# Side-chain substitutions in a nanobody designed against a DUF721 domain-containing protein

The target, a bacterial DUF721 domain-containing protein, has the sequence: MPRSPDRFRPIGEILPRVLGPRGLLPQLALVQLQQEWPQLVGPDIAAVARPRRLQQGTLIVGVVSPTWMTELSFAKRTWLERLRARYPTADLREIVFVLGLGLAER

The starting nanobody has the sequence: QVQLQESGGGLVQPGGSLRLSCIASGRTSSLSFVGWFRQVPGKERTFVSGIDLSDGSTYYVNSVKGRFTISRDRAKNTVYLQMNSLKPEDTAVYYCAAAQSRSLKFYWGQGTQVTVSS

Predicted complex (target, then binder):
């Protein structure tokens, strides 16, 4: 009888892959980080810069203008140190700024 | 130190227009960016429009493009937000904010209420 590839996977194998550092845990940490962002950086900075994605240890932060990308560059190291300590499951290694708070930047 | 004073808010009907003004005083020569932000009770302050003071480039959130225009008058140290075709969704307290080059300090005005209601 042919069986599907996913028929019987051990829960232990599934849970570490789903919840491990490269799976769901970083994305859960991202959601928590996004919710806490104004408290972490202050409401002023949150109005001009917001975290959008987390990809393999890189936090992508959208910024409203090139002026703010420049002004915030100097804060990256301090933010990264603070964020790594607060969200260890996010496995943060760097912060990258992109223009626009979301897909509707135009 | 920089002080910002907004004015021009008020009550208008849908489709109406308002012009907000933000007058800057104090140590304004190092300002690099001025923006308009808005806040609805119970929600975060959100970006509306901004102007880069070095080259005059302007930026808008998509929901206001084509309806709002940011501009400046250098002689008066004033930034304007012309708001046309106002919608009830534009109802908020509008804040002017300015930043100095190479500083994370924001200077904020006190806010001016804009209410769009029939």
């Amino acid at each position: 009888m042919p069986r599907s590839p996913d028929r019987f996977r051990p829960i232990g194998e599934i849970l570490p892959r789903v919840l491990g550092p490269r799976g769901l845990l970083p994305q859960l940490a991202l959601v928590q980080l996004q919710q806490e962002w104004p408290q972490l950086v202050g409401p002023d900075i949150a109005a001009v810069a917001r975290p959008r994605r987390l990809q393999q240890g890189t936090l992508i932060v959208g910024v409203v203008s090139p002026t703010w990308m420049t002004e915030l560059s100097f804060a990256k190291r301090t933010w990264l140190e603070r964020l790594r300590a607060r969200y260890p499951t996010a496995d943060l290694r760097e912060i990258v700024f992109v223009l626009g708070l979301g897909l509707a930047e135009r | 130190q920089v002080q910002l004073q907004e004015s021009g808010g008020g009550l208008v009907q849908p489709g109406g227009s308002l012009r907000l003004s933000c007058i800057a005083s104090g140590r304004t020569s190092s300002l690099s960016f001025v923006g308009w932000f808005r806040q609805v009770p119970g929600k975060e302050r959100t970006f509306v429009s901004g102007i880069d003071l070095s080259d005059g480039s302007t930026y808008y959130v998509n929901s206001v493009k084509g309806r709002f225009t940011i501009s400046r008058d250098r002689a008066k140290n004033t930034v304007y937000l012309q708001m046309n075709s106002l919608k009830p969704e534009d109802t908020a307290v509008y804040y002017c904010a300015a930043a100095q080059s190479r500083s994370l300090k924001f200077y904020w005005g006190q806010g001016t209420q804009v209410t769009v209601s029939s």

The site is largely helical. On one side, target D44, I45, A47 and V48 meet binder F37, F106 and W108. On the other, target T67, W68, E71, L72 and F74 meet the binder's CDR loops. Target V64, S65 and P66 lie against binder F47 and Y59, while target R50 forms a salt bridge with binder E44.

All structures and binding outcomes here are computational predictions, not experimental measurements. Numbering is sequential along each chain and follows no antibody scheme. Each candidate carries substitutions in the template, the best binder so far, and is compared with it.

## Q100N+F106Y

From what the model says, Q100N+F106Y likely diminishes binding greatly. In the template, binder Q100 only grazes target E71, whereas binder F106 nestles among target D44, I45, V48 and W68. The candidate cannot be placed reliably, so its contacts are unknown. Tyrosine may pay for burying a hydroxyl in these largely nonpolar surroundings, but Q100N could also contribute.

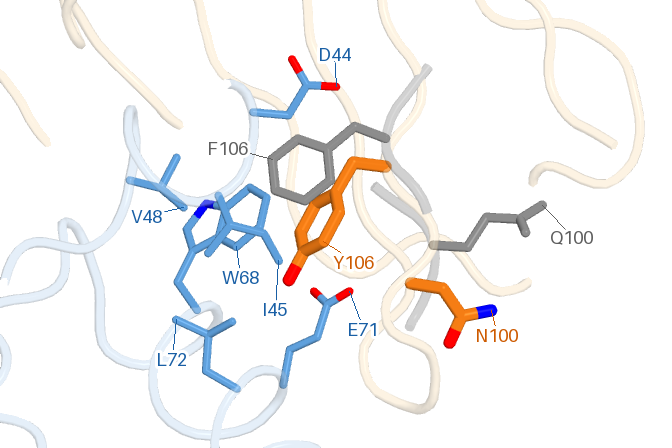
Q100N+F106Y near target D44, I45, V48, W68, E71 and L72, with old side chains gray, new ones orange and target residues blue. Only one of the repeated predictions is pictured each time, with dashes for its possible hydrogen bonds; the text counts only contacts that most of the models share.

## R102Y

The substitution evaluated next is R102Y, and the result is a looser predicted binder than the template. R102, in CDR3, hydrogen-bonds through its backbone to target E71 and leans on target F74. With tyrosine, no dependable pose emerges. A rigid, neutral ring may be a poor replacement for a flexible, positive side chain beside a glutamate.

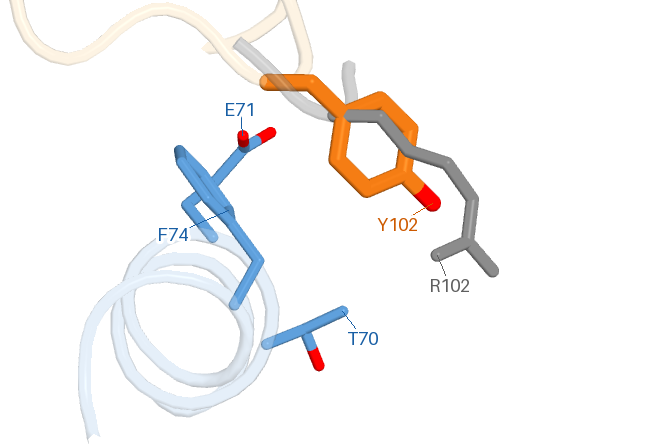
R102Y beside target T70, E71 and F74.

## S101E+F106Y

With S101E+F106Y, the binder may well hold the target far less avidly, the model suggests. Binder S101 lies at the fringe of target E71, where a second carboxylate could be repelled, although the candidate's pose is too uncertain to show this. F106Y is common to both large losses so far, which casts suspicion on it without isolating it.

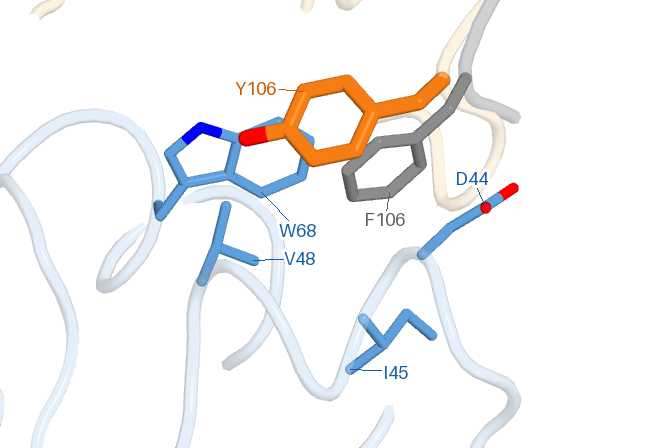
F106Y among target D44, I45, V48 and W68, with the variant laid onto the template's pose.

## F33S

The F33S variant shows reduced predicted binding. F33, in CDR1, rests against target T67 and W68, and the serine variant has no trustworthy pose. Removing the ring probably strips nonpolar cover from the target's tryptophan that a small hydroxyl side chain cannot replace.

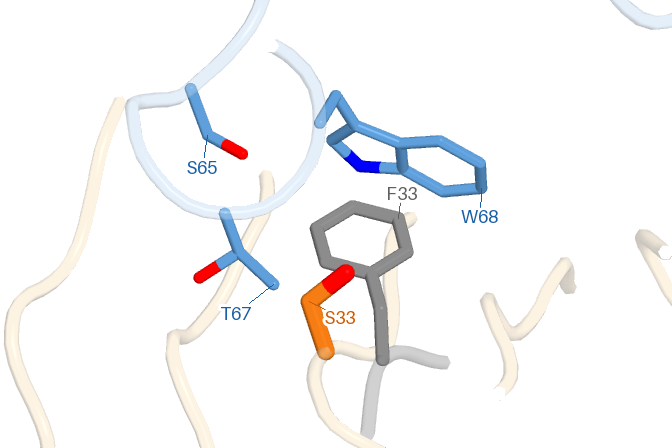
F33S near target S65, T67 and W68.

## S32N

According to the model, S32N likely enhances binding. Binder S32 in CDR1 only skims target T67 and E71, while the longer asparagine lies against T67 and hydrogen-bonds to E71. Its amide, a good donor for a carboxylate, plausibly supplies the gain. Elsewhere, binder F106 gains a backbone hydrogen bond to target D44 but leaves target I45, and binder L104 leaves target L72. This candidate becomes the template.

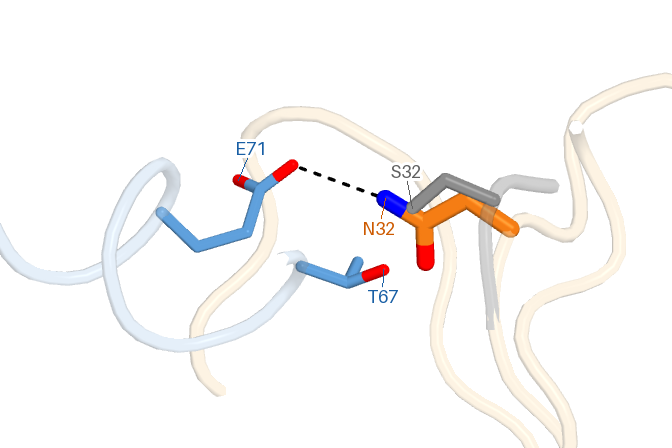
S32N beside target T67 and E71.

## S101P

The candidate carrying S101P is computed to be a tighter binder than the template. Where serine hardly reaches target E71, the proline ring sits against target T67, W68 and E71, and binder L104 also reaches W68. In exchange, binder N32 and R102 lose their hydrogen bonds to E71, and R102 leaves target F74. Added nonpolar contact, or a stiffer CDR3, may outweigh these losses. S101P is carried forward.

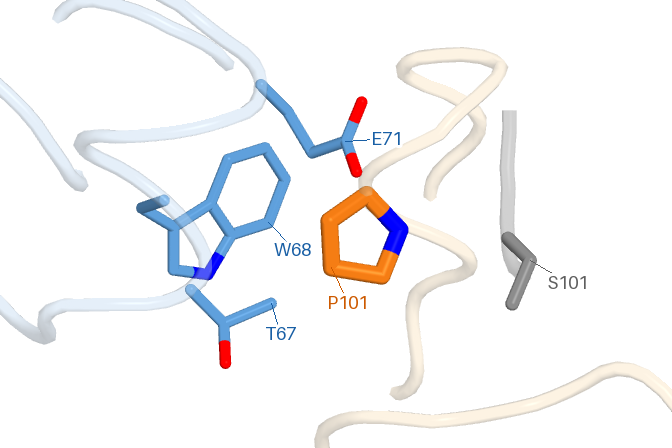
S101P against target T67, W68 and E71, with the old binder laid onto the new pose.

## P101K+R102N

With P101K+R102N, the binder is expected to bind much less avidly. In the template, binder P101 touches target T67, W68 and E71, and binder R102 lies against E71; both replacements merely brush E71. Binder N32 regains its hydrogen bond to that glutamate and binder L104 gains contact with it, evidently without compensating. Moving the positive charge back a position does not preserve the fit, though either substitution could be responsible.

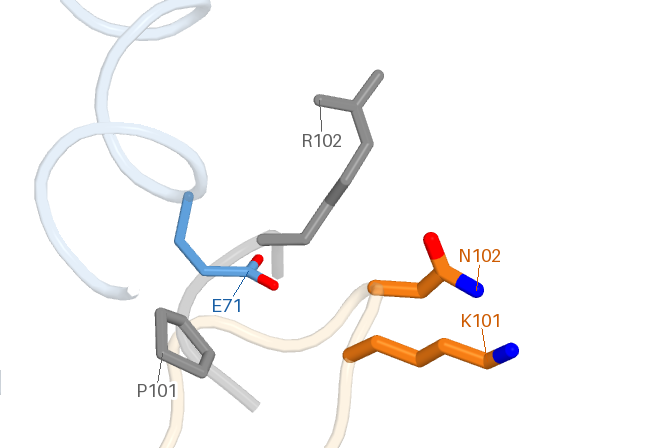
P101K+R102N near target E71, with the old binder laid onto the new pose.

## R102G

The R102G variant shows sharply reduced binding in the model. Glycine replaces the arginine's contact against target E71 with a backbone hydrogen bond, but the pose shifts and binder P101 loses target T67, W68 and E71. Hydrogen bonds gained from binder N32 to E71 and from the binder F106 backbone to target D44 do not rescue it. The likely costs are the missing charged side chain and a more flexible loop.

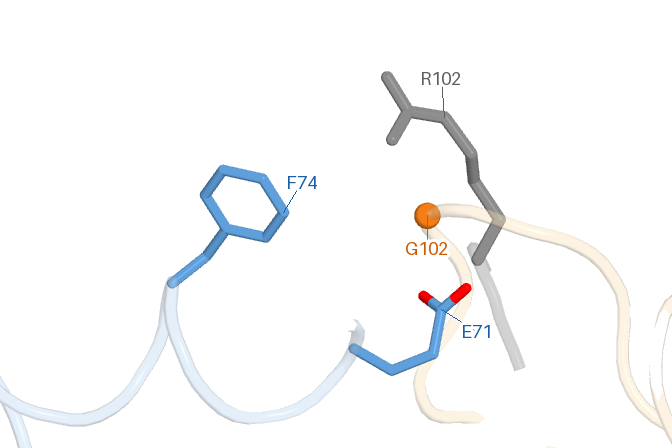
R102G near target E71 and F74.

## A99S+Q100R

From what the model says, A99S+Q100R likely strengthens binding. Binder residue 99 touches target W68 as either alanine or serine, and residue 100 has no persistent target contact before or after. The changes lie around them: binder N32 and the R102 backbone hydrogen-bond to target E71 again, and binder F33 gains target T67, while binder P101 loses T67, W68 and E71. An indirect effect on loop shape is plausible, but neither substitution can be credited alone. Both enter the template.

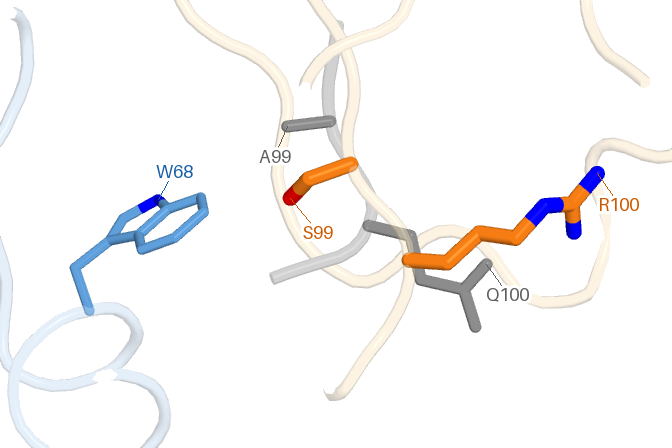
A99S+Q100R near target W68.

## N32K+R102T

Here N32K+R102T is evaluated, and the resulting binder is predicted to be looser than the template. Binder K32 touches target T67 but loses the asparagine's hydrogen bond to target E71, forming no salt bridge in its place. Binder T102 keeps the backbone bond to E71 but not the contact with target F74, and binder L104 also leaves E71. The weaker hold around this glutamate may reflect either substitution.

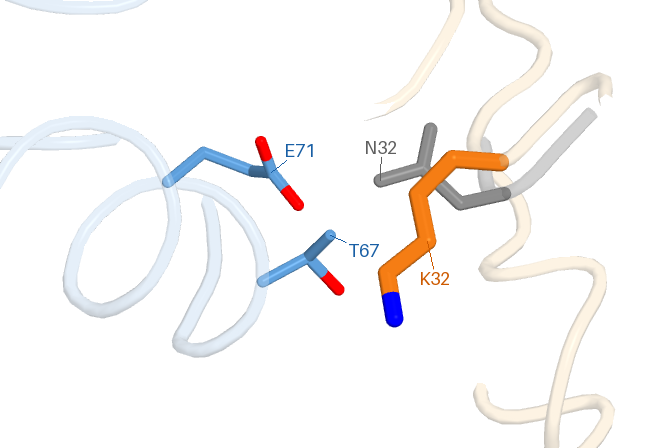
N32K beside target T67 and E71.

## L31I+F106L

With L31I+F106L, the binder may well bind about as before, by the model's estimate. Binder residue 31 stays clear of steady target contact. Binder L106 retains the backbone hydrogen bond to target D44 and contact with D44 and W68, but no longer reaches target V48.

Nearby, binder W108 trades contact against D44 for target A47, and binder L104 leaves target I45, while binder N32 and F33 gain target T67 and S65, respectively. Leucine appears to preserve enough nonpolar bulk, at least alongside L31I. The template is unchanged.

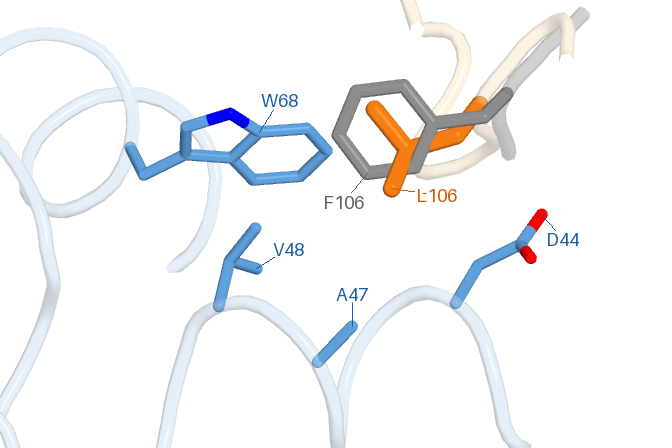
F106L among target D44, A47, V48 and W68.

## K105E+F106N

The K105E+F106N variant shows greatly reduced predicted binding, and its placement on the target is unresolved. Binder K105 lies just within reach of target D44, so reversing its charge may introduce repulsion. Asparagine at 106, meanwhile, offers a small polar group where phenylalanine covers target V48 and W68. Either change could account for the loss.

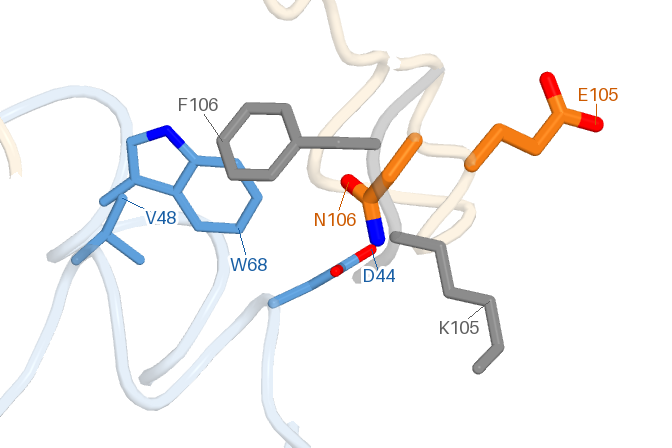
K105E+F106N near target D44, V48 and W68, with the variant laid onto the template's pose.

## R102S

As the model has it, R102S likely weakens binding severely. Serine keeps the backbone hydrogen bond to target E71 but loses the contact with target F74, and no other contact changes. That bond is therefore not sufficient. Since glycine also fares badly in a template whose arginine does not touch F74, the arginine's charge or its reach along E71 probably matters too.

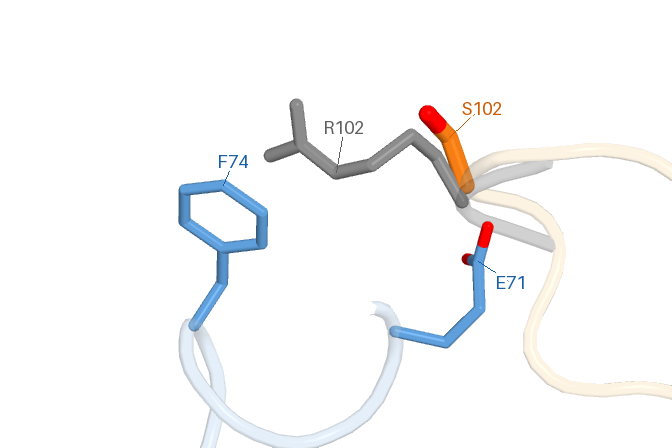
R102S near target E71 and F74.

## S99I+L104R

When S99I+L104R is evaluated, the result is a far looser predicted binder than the template. Binder S99 sits against target W68, and binder L104 against target I45 and E71. No credible pose is available for the candidate. Branched isoleucine may crowd a position that accommodates alanine and serine, or arginine may bring charge too near I45; the pair does not separate these possibilities.

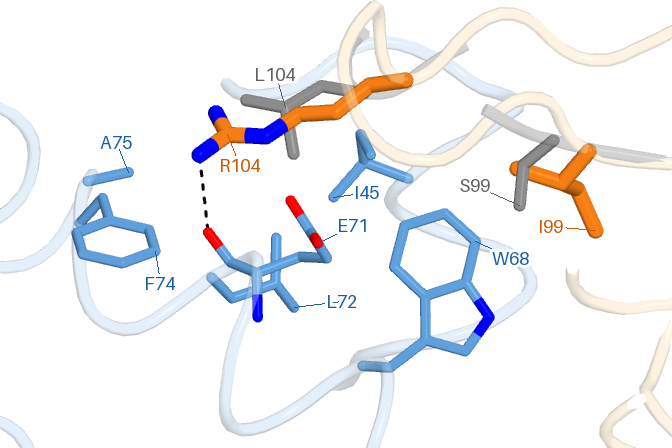
S99I+L104R among target I45, W68, E71, L72, F74 and A75.

## F106K

With F106K, the modelled binder is likely to bind far less avidly. Lysine keeps the backbone hydrogen bond to target D44, adds one to that residue's backbone and still touches target W68. However, the ring's close fit against D44 and V48 is gone, and binder W108 no longer rests against D44. This single substitution suggests that an extra hydrogen bond cannot repay the cost of placing a charge in a nonpolar patch.

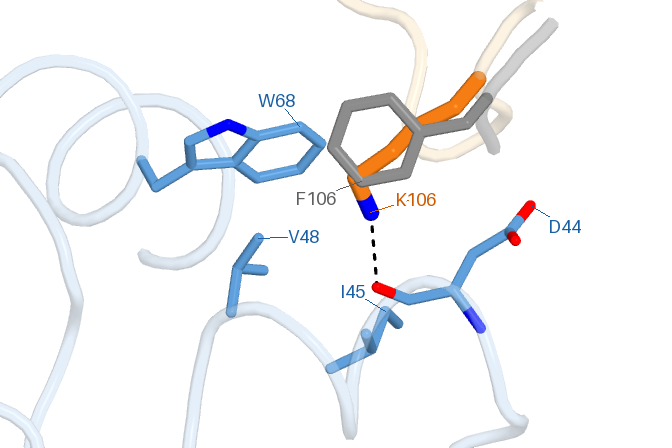
F106K among target D44, I45, V48 and W68.

## K105R

The K105R variant shows essentially unchanged predicted binding. Both side chains are positive and make only glancing contact with target D44, so this peripheral position seems indifferent to the exchange. The template keeps its lysine.

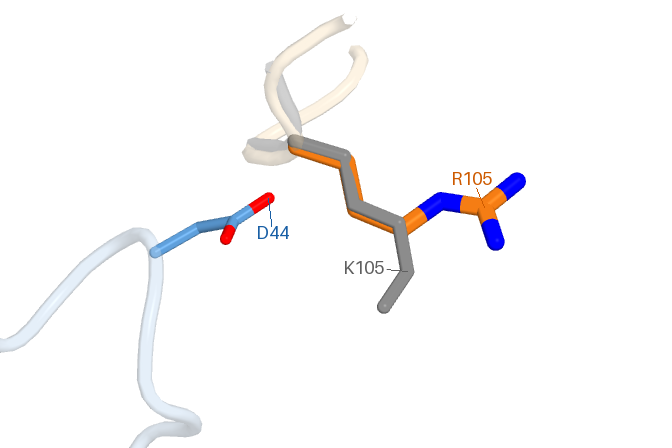
K105R near target D44.

## The resulting design

The best design carries S32N+A99S+Q100R+S101P. It is predicted to bind far better than the starting nanobody, and its interface is modelled with confidence.

Its sequence is: QVQLQESGGGLVQPGGSLRLSCIASGRTSSLNFVGWFRQVPGKERTFVSGIDLSDGSTYYVNSVKGRFTISRDRAKNTVYLQMNSLKPEDTAVYYCAASRPRSLKFYWGQGTQVTVSS

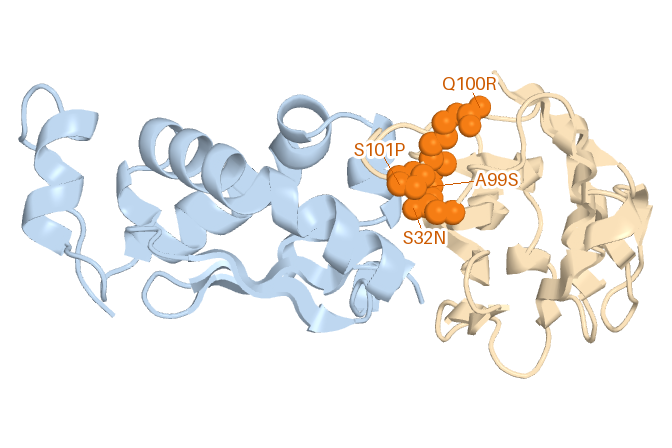
The whole final complex, with the target pale blue, the binder pale orange and side chains that differ from the start as orange spheres.

## What the target asks of a binder

The predictions favor nonpolar cover around target W68 and V48. Binder F33 and F106 supply it, with leucine apparently tolerated at 106 and L104 lying against neighboring target I45. Serine at 33 and lysine at 106 are disfavored, as is every pair that puts tyrosine or asparagine at 106.

Around target E71, the predictions favor asparagine at binder position 32 and arginine at 102, which also reaches target F74. Every candidate replacing that arginine fares worse, even when the backbone hydrogen bond survives. The preferred CDR3 has a small residue at 99, arginine at 100 and proline at 101, although the last two make no steady target contact in the final model and may act through loop shape. Lysine and arginine serve alike at 105. Acidic residues at 101 or 105, bulk at 99 and charge at 104 warrant caution, though each is tested only in a pair.

The remaining contacts are never varied, so their preferences are untested. Binder F37 meets target A47 and V48, binder F47 meets target V64, binder Y59 meets target S65 and P66, and binder V61 meets target E105. Binder D52 and W108 hydrogen-bond to target T67 and D44, respectively, and binder E44 pairs with target R50. The arrangement the predictions favor keeps all of these around a nonpolar core, with hydrogen-bond donors facing the target's acidic residues.